Designing a minibinder against a bacterial polymerase nucleotidyl transferase domain

This site mixes hydrophobic side chains with charged groups of both signs, so a binder must cover the greasy surface without stranding a charge away from water. The target is a bacterial polymerase nucleotidyl transferase domain-containing protein, possibly a single domain of it, and the binder is a 67-residue helical minibinder. All structures here are modelled and all binding effects are predicted, not measured.

Target sequence: MRRSKLQESILSMVEMKRIEALGRQIADRFRPERIILFGSYANGQPTEDSDVDLLVILPFEGYPFRVASAILSATNPDFAVDVLARTPEQIEQRLALGNDFIQEILEQGKVLHEATNAGMGK

Starting binder sequence: MSEEARKFLEELSKGKMPEEIAKKFKKEYREDPAYEKLKKAVLESVPESEKIMIRAMLMFLRSYLKQ

Predicted starting complex, target first:
């Protein structure tokens, strides 16, 4: 049985277009190298209780959870979102150590945003 | 509230970082169902104004639990 788009928005999981819009907001404000959707929304098995899970890869200094908090505060989504912030170097370090969690995200996640090499010019 | 949720919040109040706290959790919290129970218990125990930072800290903790 097929529900209308409005009913699905009110009664069920977060629509992909809203997740993609959030990705564009993050990309515009934080200029990450990549944003990757992972977890149940990426593998097609979300439930009503599922949160949206995002890996945001960008350069920063300091604690990753403070950057993740800043991203959520700045975008203020009206659905439940968890952000994992990592620098490119942290990603490389985790992969070199054989980190299954990061590897699965990179292999099975959905890329929402990937930066181009266009920022070199004046 | 579960003992692990109380432990997480207590260690945070002492100024410990999530990666330090993760070392004190049993291996079973690497599994998604156990993590989700912890997350729910912690979030239900904090004011709305703190939930954004706590979510960020819990996701960071999860990344260390699953390594």
């Amino acid at each position: 049985m097929r529900r209308s788009k409005l009913q699905e928005s009110i009664l069920s999981m977060v629509e992909m277009k809203r997740i993609e819009a959030l990705g564009r907001q993050i990309a515009d404000r934080f200029r990450p190298e990549r944003i990757i959707l992972f977890g149940s929304y990426a593998n097609g098995q979300p439930t009503e209780d599922s949160d949206v899970d995002l890996l945001v890869i960008l350069p920063f200094e300091g604690y990753p959870f403070r950057v993740a908090s800043a991203i959520l505060s700045a975008t203020n989504p009206d659905f439940a979102v968890d952000v994992l912030a990592r620098t490119p170097e942290q990603i490389e370090q985790r992969l070199a150590l054989g980190n299954d969690f990061i590897q699965e995200i990179l292999e099975q996640g959905k890329v929402l945003h990937e930066a181009t090499n266009a920022g070199m010019g004046k | 509230m579960s003992e692990e949720a109380r432990k997480f919040l207590e260690e945070l109040s002492k100024g410990k970082m999530p990666e330090e706290i993760a070392k004190k959790f049993k291996k079973e919290y690497r599994e998604d169902p156990a993590y989700e129970k912890l997350k729910k218990a912690v979030l239900e125990s904090v004011p709305e104004s703190e939930k954004i930072m706590i979510r960020a800290m819990l996701m960071f903790l999860r990344s260390y639990l699953k390594q």

The starting binder relies mostly on its fourth helix, which lies against target Phe65, Ser69 and Leu72, crosses strand residues Asp82 to Arg86, and ends near Arg94 and Phe101. Binder Met17 and Pro18 also touch target Phe65, and Lys39 reaches in from the third helix. Each variant makes one mutation in the working design, meaning the best design so far.

Ala56Ser adds a hydroxyl in the binder's fourth helix, where alanine rests against target Phe65, Ala68 and Ser69. According to the prediction, this variant binds better than the starting design. Serine keeps those contacts and forms a hydrogen bond to the backbone of target Ser69, probably gaining a polar anchor for very little extra bulk. Ser56 enters the working design.

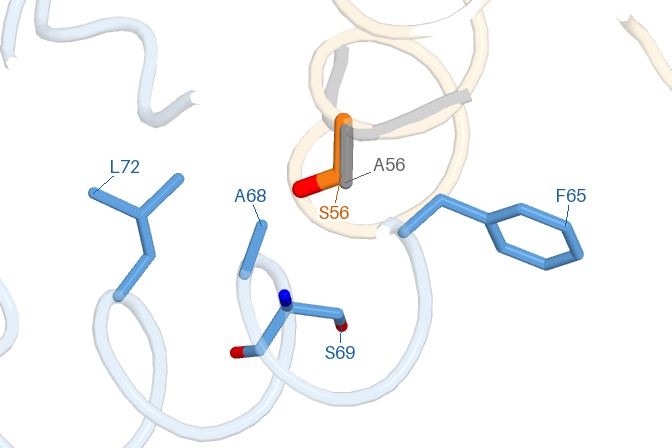
Binder Ala56Ser beside target Phe65, Ala68, Ser69 and Leu72, with the old side chain gray, the new one orange and target residues blue. Throughout, dashed lines are the polar contacts of just the one model drawn; some don't hold up in repeat predictions, and the text doesn't count them.

Ile52Gly removes a side chain one turn earlier that lies against target Ser69 and Leu72. If tested, it is expected to come out far behind the working design. Glycine hardly reaches either residue. The likely cost is lost hydrophobic cover, perhaps compounded by a more flexible helix.

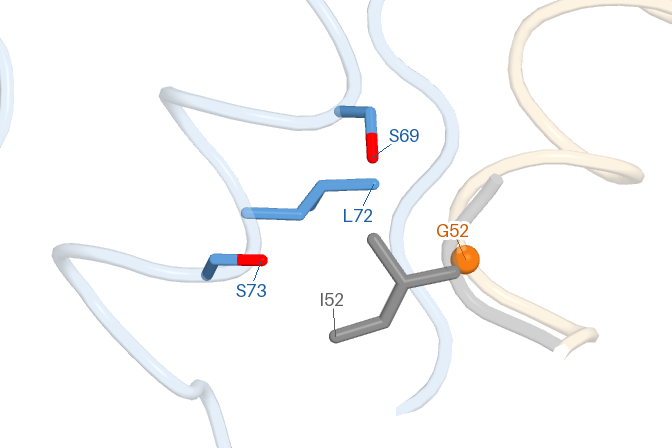
Binder Ile52Gly beside target Ser69, Leu72 and Ser73.

Lys66Leu replaces a lysine at the far end of this helix that leans on target Phe101. Predicted engagement of the target wanes. Leucine still touches Phe101, but binder Met59 loses contact with target Asp53. The local contacts do not clearly explain the decline.

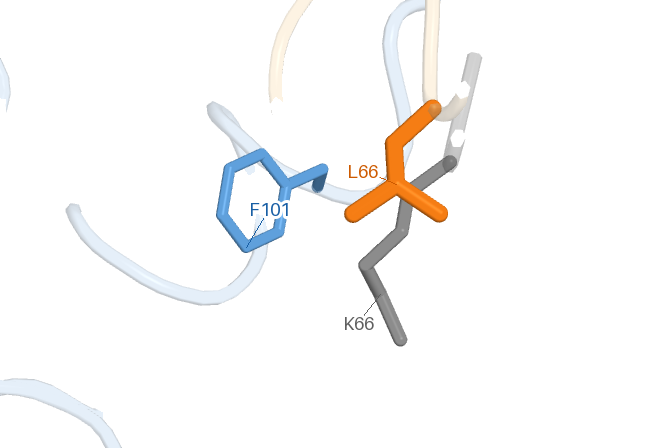
Binder Lys66Leu beside target Phe101.

Met59Tyr puts an aromatic ring in mid-helix, where methionine fits among target Phe38, Asp53, Asp82 and Leu84. The variant is modelled as a worse binder than the working design. Tyrosine hydrogen-bonds to Asp53 and touches Asp82, Val83 and Leu84, but gives up Phe38. Binder Ile52 also parts from target Leu72, and binder Ser56 from target Ala68, suggesting that the rigid ring unsettles the helix.

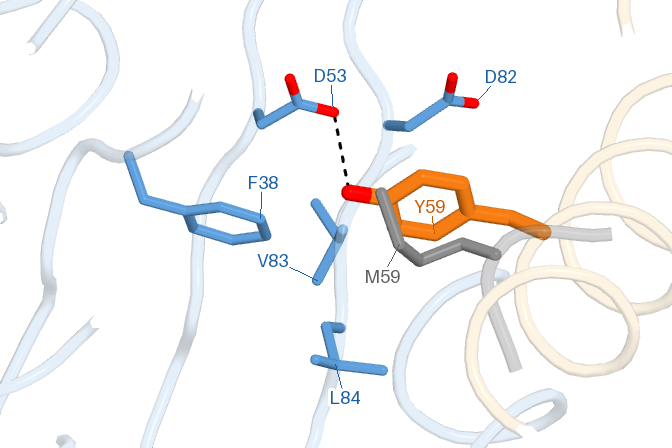
Binder Met59Tyr among target Phe38, Asp53, Asp82, Val83 and Leu84.

Ser63Gly removes a side chain one turn further along that touches target Leu84 and Phe101 and hydrogen-bonds to Arg86. After this mutation, the binder shows a predicted loss in affinity. Glycine only grazes Arg86 and Phe101, while binder Met59 and Phe60 lose target Asp53 and Arg86, respectively. A new backbone hydrogen bond between binder Lys66 and target Asn99 apparently cannot compensate.

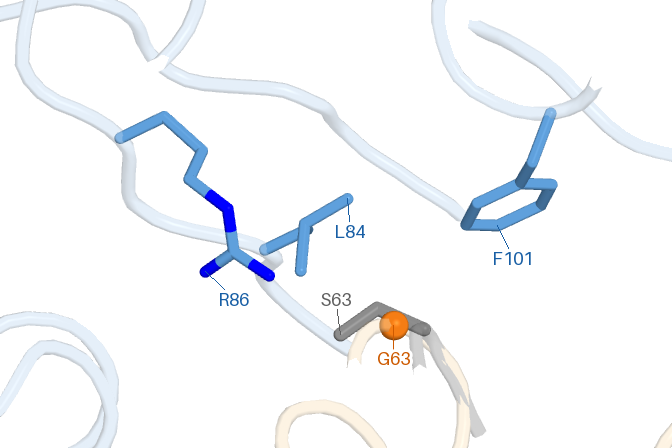
Binder Ser63Gly beside target Leu84, Arg86 and Phe101.

Arg55His alters a fourth-helix arginine that forms salt bridges with target Asp51 and Asp82. The prediction has this variant binding far worse than the working design. No reliable bound arrangement emerges, so its contacts are unknown. Histidine is shorter and mostly neutral, which probably makes it a poor partner for these carboxylates.

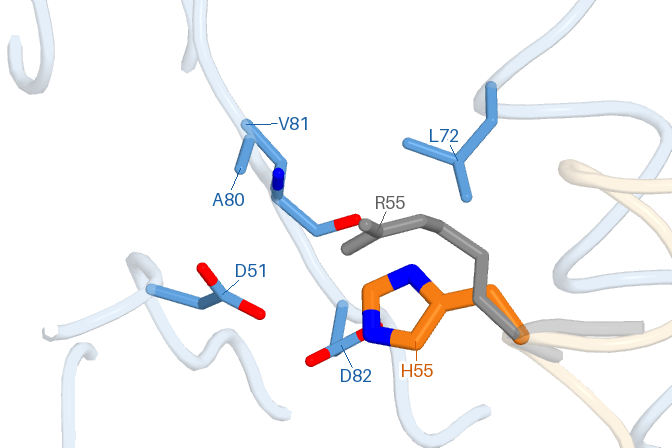
Binder Arg55His, laid onto the earlier design's pose, near target Asp51, Val81 and Asp82.

Ile52Ser places a small polar group where isoleucine meets target Ser69 and Leu72. In a test, it would be expected to fall behind the working design. Serine makes only glancing contact with target Ser69, Leu72 and Ser73. Like glycine, it seems too small to cover this patch, although its predicted penalty is milder.

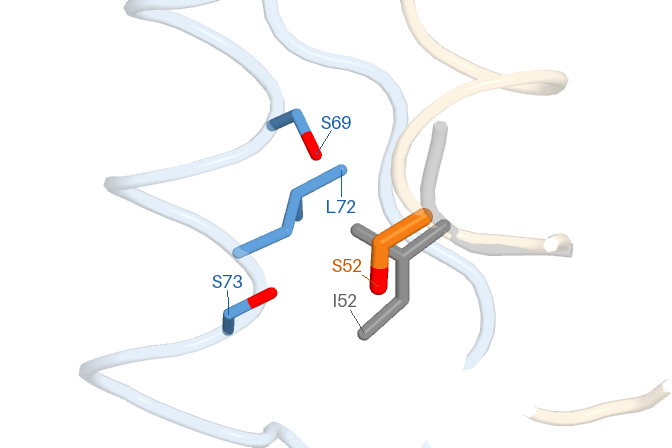
Binder Ile52Ser beside target Ser69, Leu72 and Ser73.

Arg55Met substitutes a long, neutral chain for the arginine paired with target Asp51 and Asp82. Computed engagement of the target falls sharply. The model cannot place this binder with confidence, which suggests that length and flexibility do not make up for the missing positive charge.

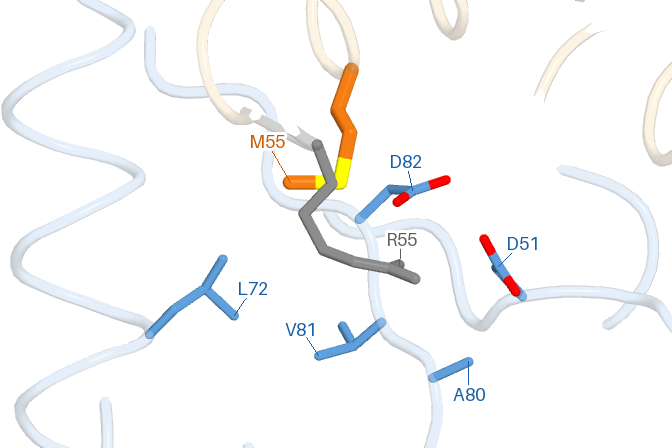
Binder Arg55Met near target Asp51, Leu72, Ala80, Val81 and Asp82.

Arg55Pro puts proline at the same helical position, replacing the partner of target Asp51 and Asp82. It is predicted to be a far worse binder than the working design, and its placement is uncertain. Proline cannot form salt bridges, and its lack of a backbone amide hydrogen may also disturb the helix.

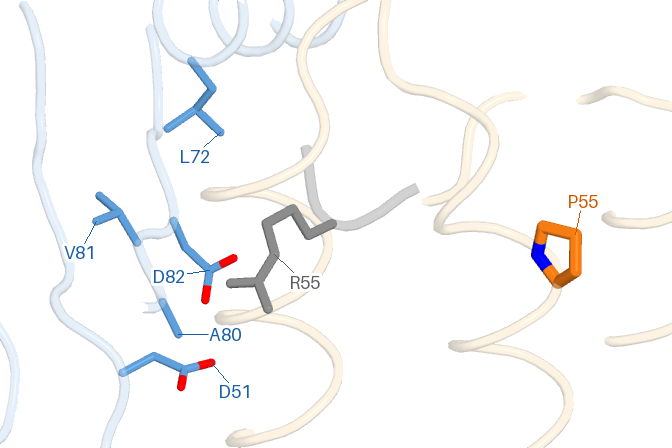
Binder Arg55Pro, laid onto the earlier design's pose, near target Asp51, Val81 and Asp82.

Arg55Ile sets a branched hydrocarbon where arginine bridges target Asp51 and Asp82. The binder shows a large predicted loss in affinity, again without a dependable bound structure. What all these replacements lack is arginine's charged tip, making that the likeliest explanation. Arg55 stays.

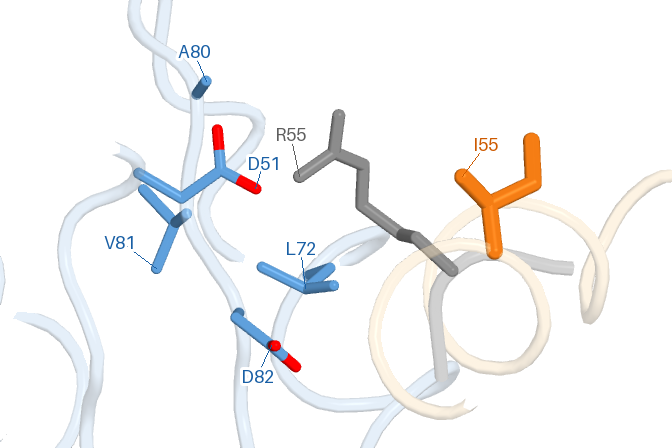
Binder Arg55Ile near target Asp51, Leu72, Ala80, Val81 and Asp82.

Lys39His changes the third-helix lysine that also pairs with target Asp51 and Asp82. According to the prediction, the variant binds far worse than the working design. The model finds no convincing way to seat it. This acidic patch seems to need positive charge from binder Lys39 as well as Arg55.

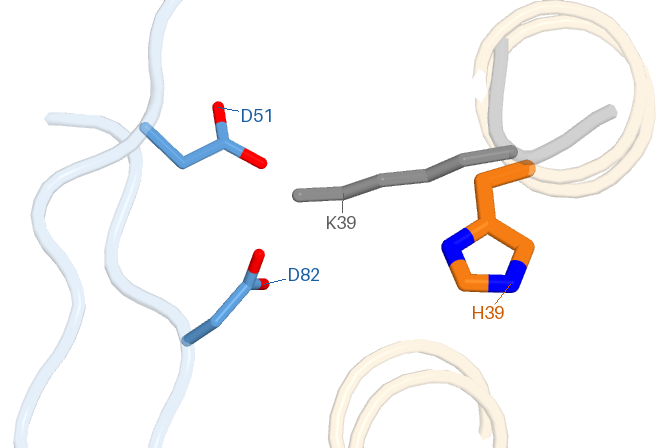
Binder Lys39His near target Asp51 and Asp82.

Met59Asp introduces a short acid where methionine contacts target Phe38, Asp53, Asp82 and Leu84. If tested, it is predicted to trail the working design by a wide margin. There is no trustworthy complex to inspect, but aspartate would plausibly both uncover the hydrophobic residues and repel the target's aspartates.

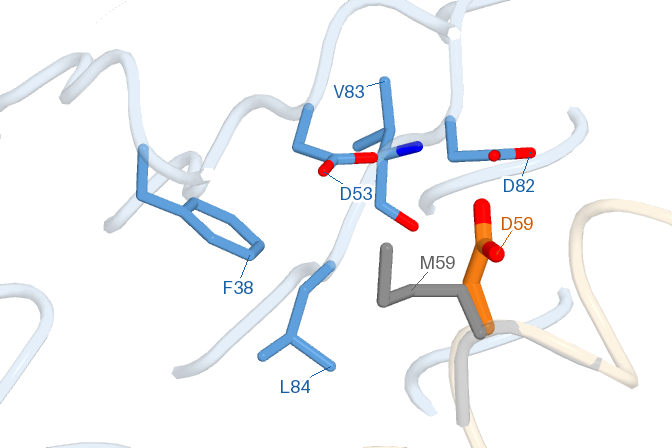
Binder Met59Asp, laid onto the earlier design's pose, among target Phe38, Asp53, Asp82 and Leu84.

Phe60Asp introduces the same acid next door, where the ring lies against target Pro64, Phe65 and Arg86. Predicted engagement of the target intensifies. Aspartate gives up Pro64 but still touches Phe65, hydrogen-bonds to its backbone and forms a salt bridge with Arg86. These polar partners apparently repay the loss of the ring: position 60 faces a positive charge, whereas position 59 faces acids. Asp60 joins Ser56 in the working design.

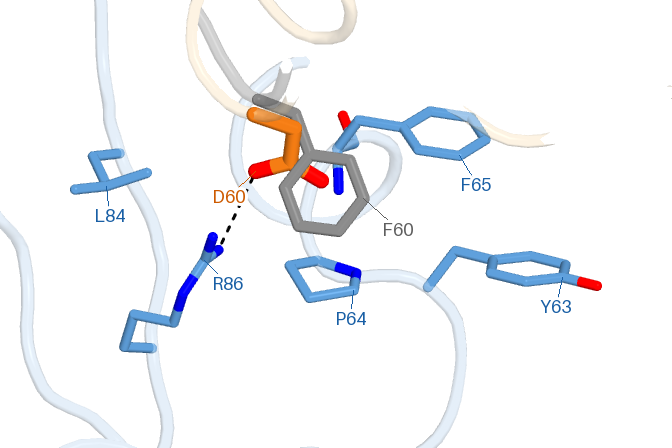
Binder Phe60Asp beside target Pro64, Phe65 and Arg86.

Lys39Glu reverses the charge of the lysine bridging target Asp51 and Asp82. The variant is computed to be a far worse binder than the working design. Glutamate sits close to those acids and probably repels them. Binder Met59 loses target Asp53 and Val83, and binder Arg62 loses the salt bridge it makes with Asp53 in the working design. A new pairing of binder Glu19 with target Arg94 is evidently not enough.

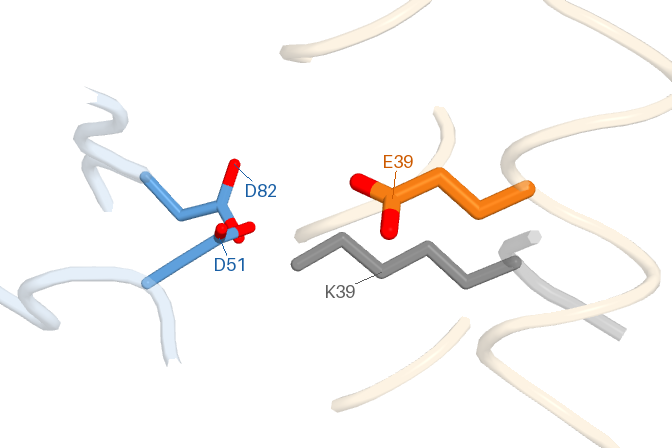
Binder Lys39Glu near target Asp51 and Asp82.

Ser63Leu enlarges the residue that touches target Leu84 and Phe101 and hydrogen-bonds to Arg86. Afterward, predicted affinity is roughly level with that of the working design. Leucine loses the hydrogen bond but contacts target Leu84, Arg94, Phe101 and Ile102, so broader packing seems to offset the polar loss. The mutation is not carried forward.

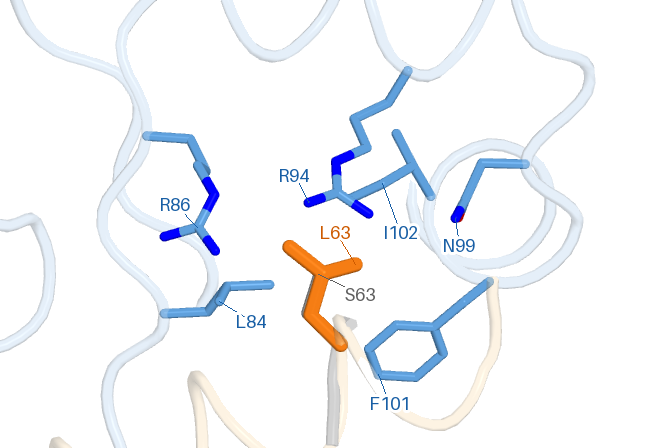
Binder Ser63Leu among target Leu84, Arg86, Arg94, Phe101 and Ile102.

Ser56Val replaces the serine that nestles against target Phe65, Ala68 and Ser69 and bonds to the Ser69 backbone. The model predicts far worse binding than for the working design. Valine keeps the same neighbours without the hydrogen bond, while binder Ile52 loses target Ser69 and binder Met59 loses target Asp53 and Val83. Alanine also lacks that bond, so the wider disruption suggests that valine's branch crowds a tight spot.

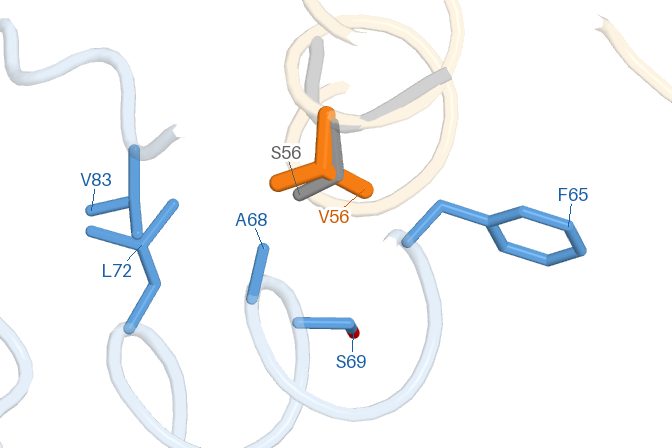
Binder Ser56Val beside target Phe65, Ala68, Ser69, Leu72 and Val83.

Arg62Glu reverses a fourth-helix charge that pairs with target Asp53, on a side chain that also rests on Phe101. Modelled engagement of the target wanes steeply. Glutamate finds no lasting contact, binder Lys39 loses its bridges to target Asp51 and Asp82, and binder Met59 loses target Val83. Repulsion near Asp53 may shift the binder away from the wider acidic patch.

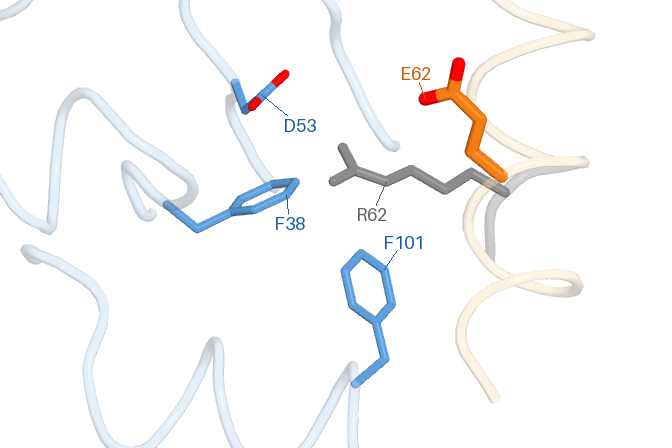
Binder Arg62Glu near target Phe38, Asp53 and Phe101.

Ser63Asp places a carboxylate where serine touches target Leu84 and Phe101 and hydrogen-bonds to Arg86. The variant is predicted to be a better binder than the working design. Aspartate retains the packing and forms salt bridges with target Arg86 and Arg94, although binder Gln67 loses its hydrogen bond to Arg94. Keeping the packing while pairing the charges probably explains its advantage over serine, glycine and leucine. Asp63 is carried forward.

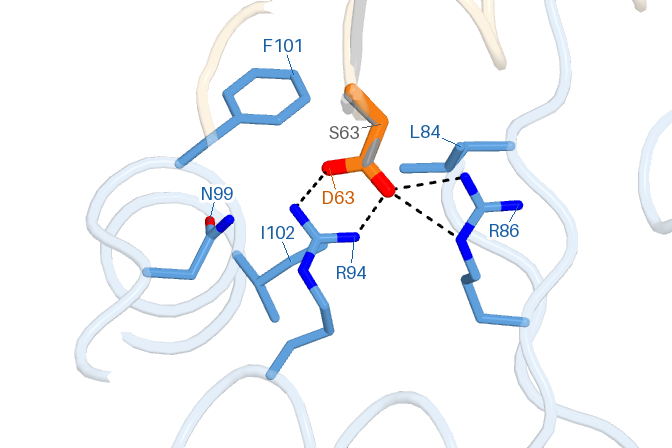
Binder Ser63Asp among target Leu84, Arg86, Arg94 and Phe101.

The best design overall combines Ala56Ser, Phe60Asp and Ser63Asp. It is predicted to bind far better than the starting design, and its interface is modelled with confidence.

Final binder sequence: MSEEARKFLEELSKGKMPEEIAKKFKKEYREDPAYEKLKKAVLESVPESEKIMIRSMLMDLRDYLKQ

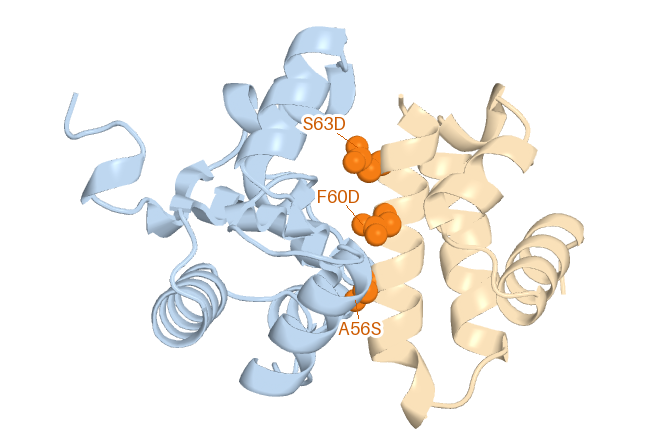
The whole final complex, with the target pale blue, the binder pale orange and the side chains that differ from the start as orange spheres.

The predictions favor a binder that matches the target's oppositely charged regions. Long, positive side chains at binder positions 39, 55 and 62 meet target Asp51, Asp82 and Asp53, while aspartates at binder positions 60 and 63 meet the basic patch of target Arg86 and Arg94. Alongside these charges, the models prefer a substantial hydrophobic residue such as isoleucine at 52, a flexible methionine at 59, and a small serine at 56 that can bond to the target backbone. Binder Met17, Pro18, Met53 and Met57 surround target Phe65, though no variant probes their contribution.

The predictions argue most strongly against removing the positive charge at binder position 39 or 55, placing an acid at 39, 59 or 62, cutting 52 back to glycine, or putting valine at 56. Serine at 52, tyrosine at 59, glycine at 63 and leucine at 66 are also disfavored, though less severely.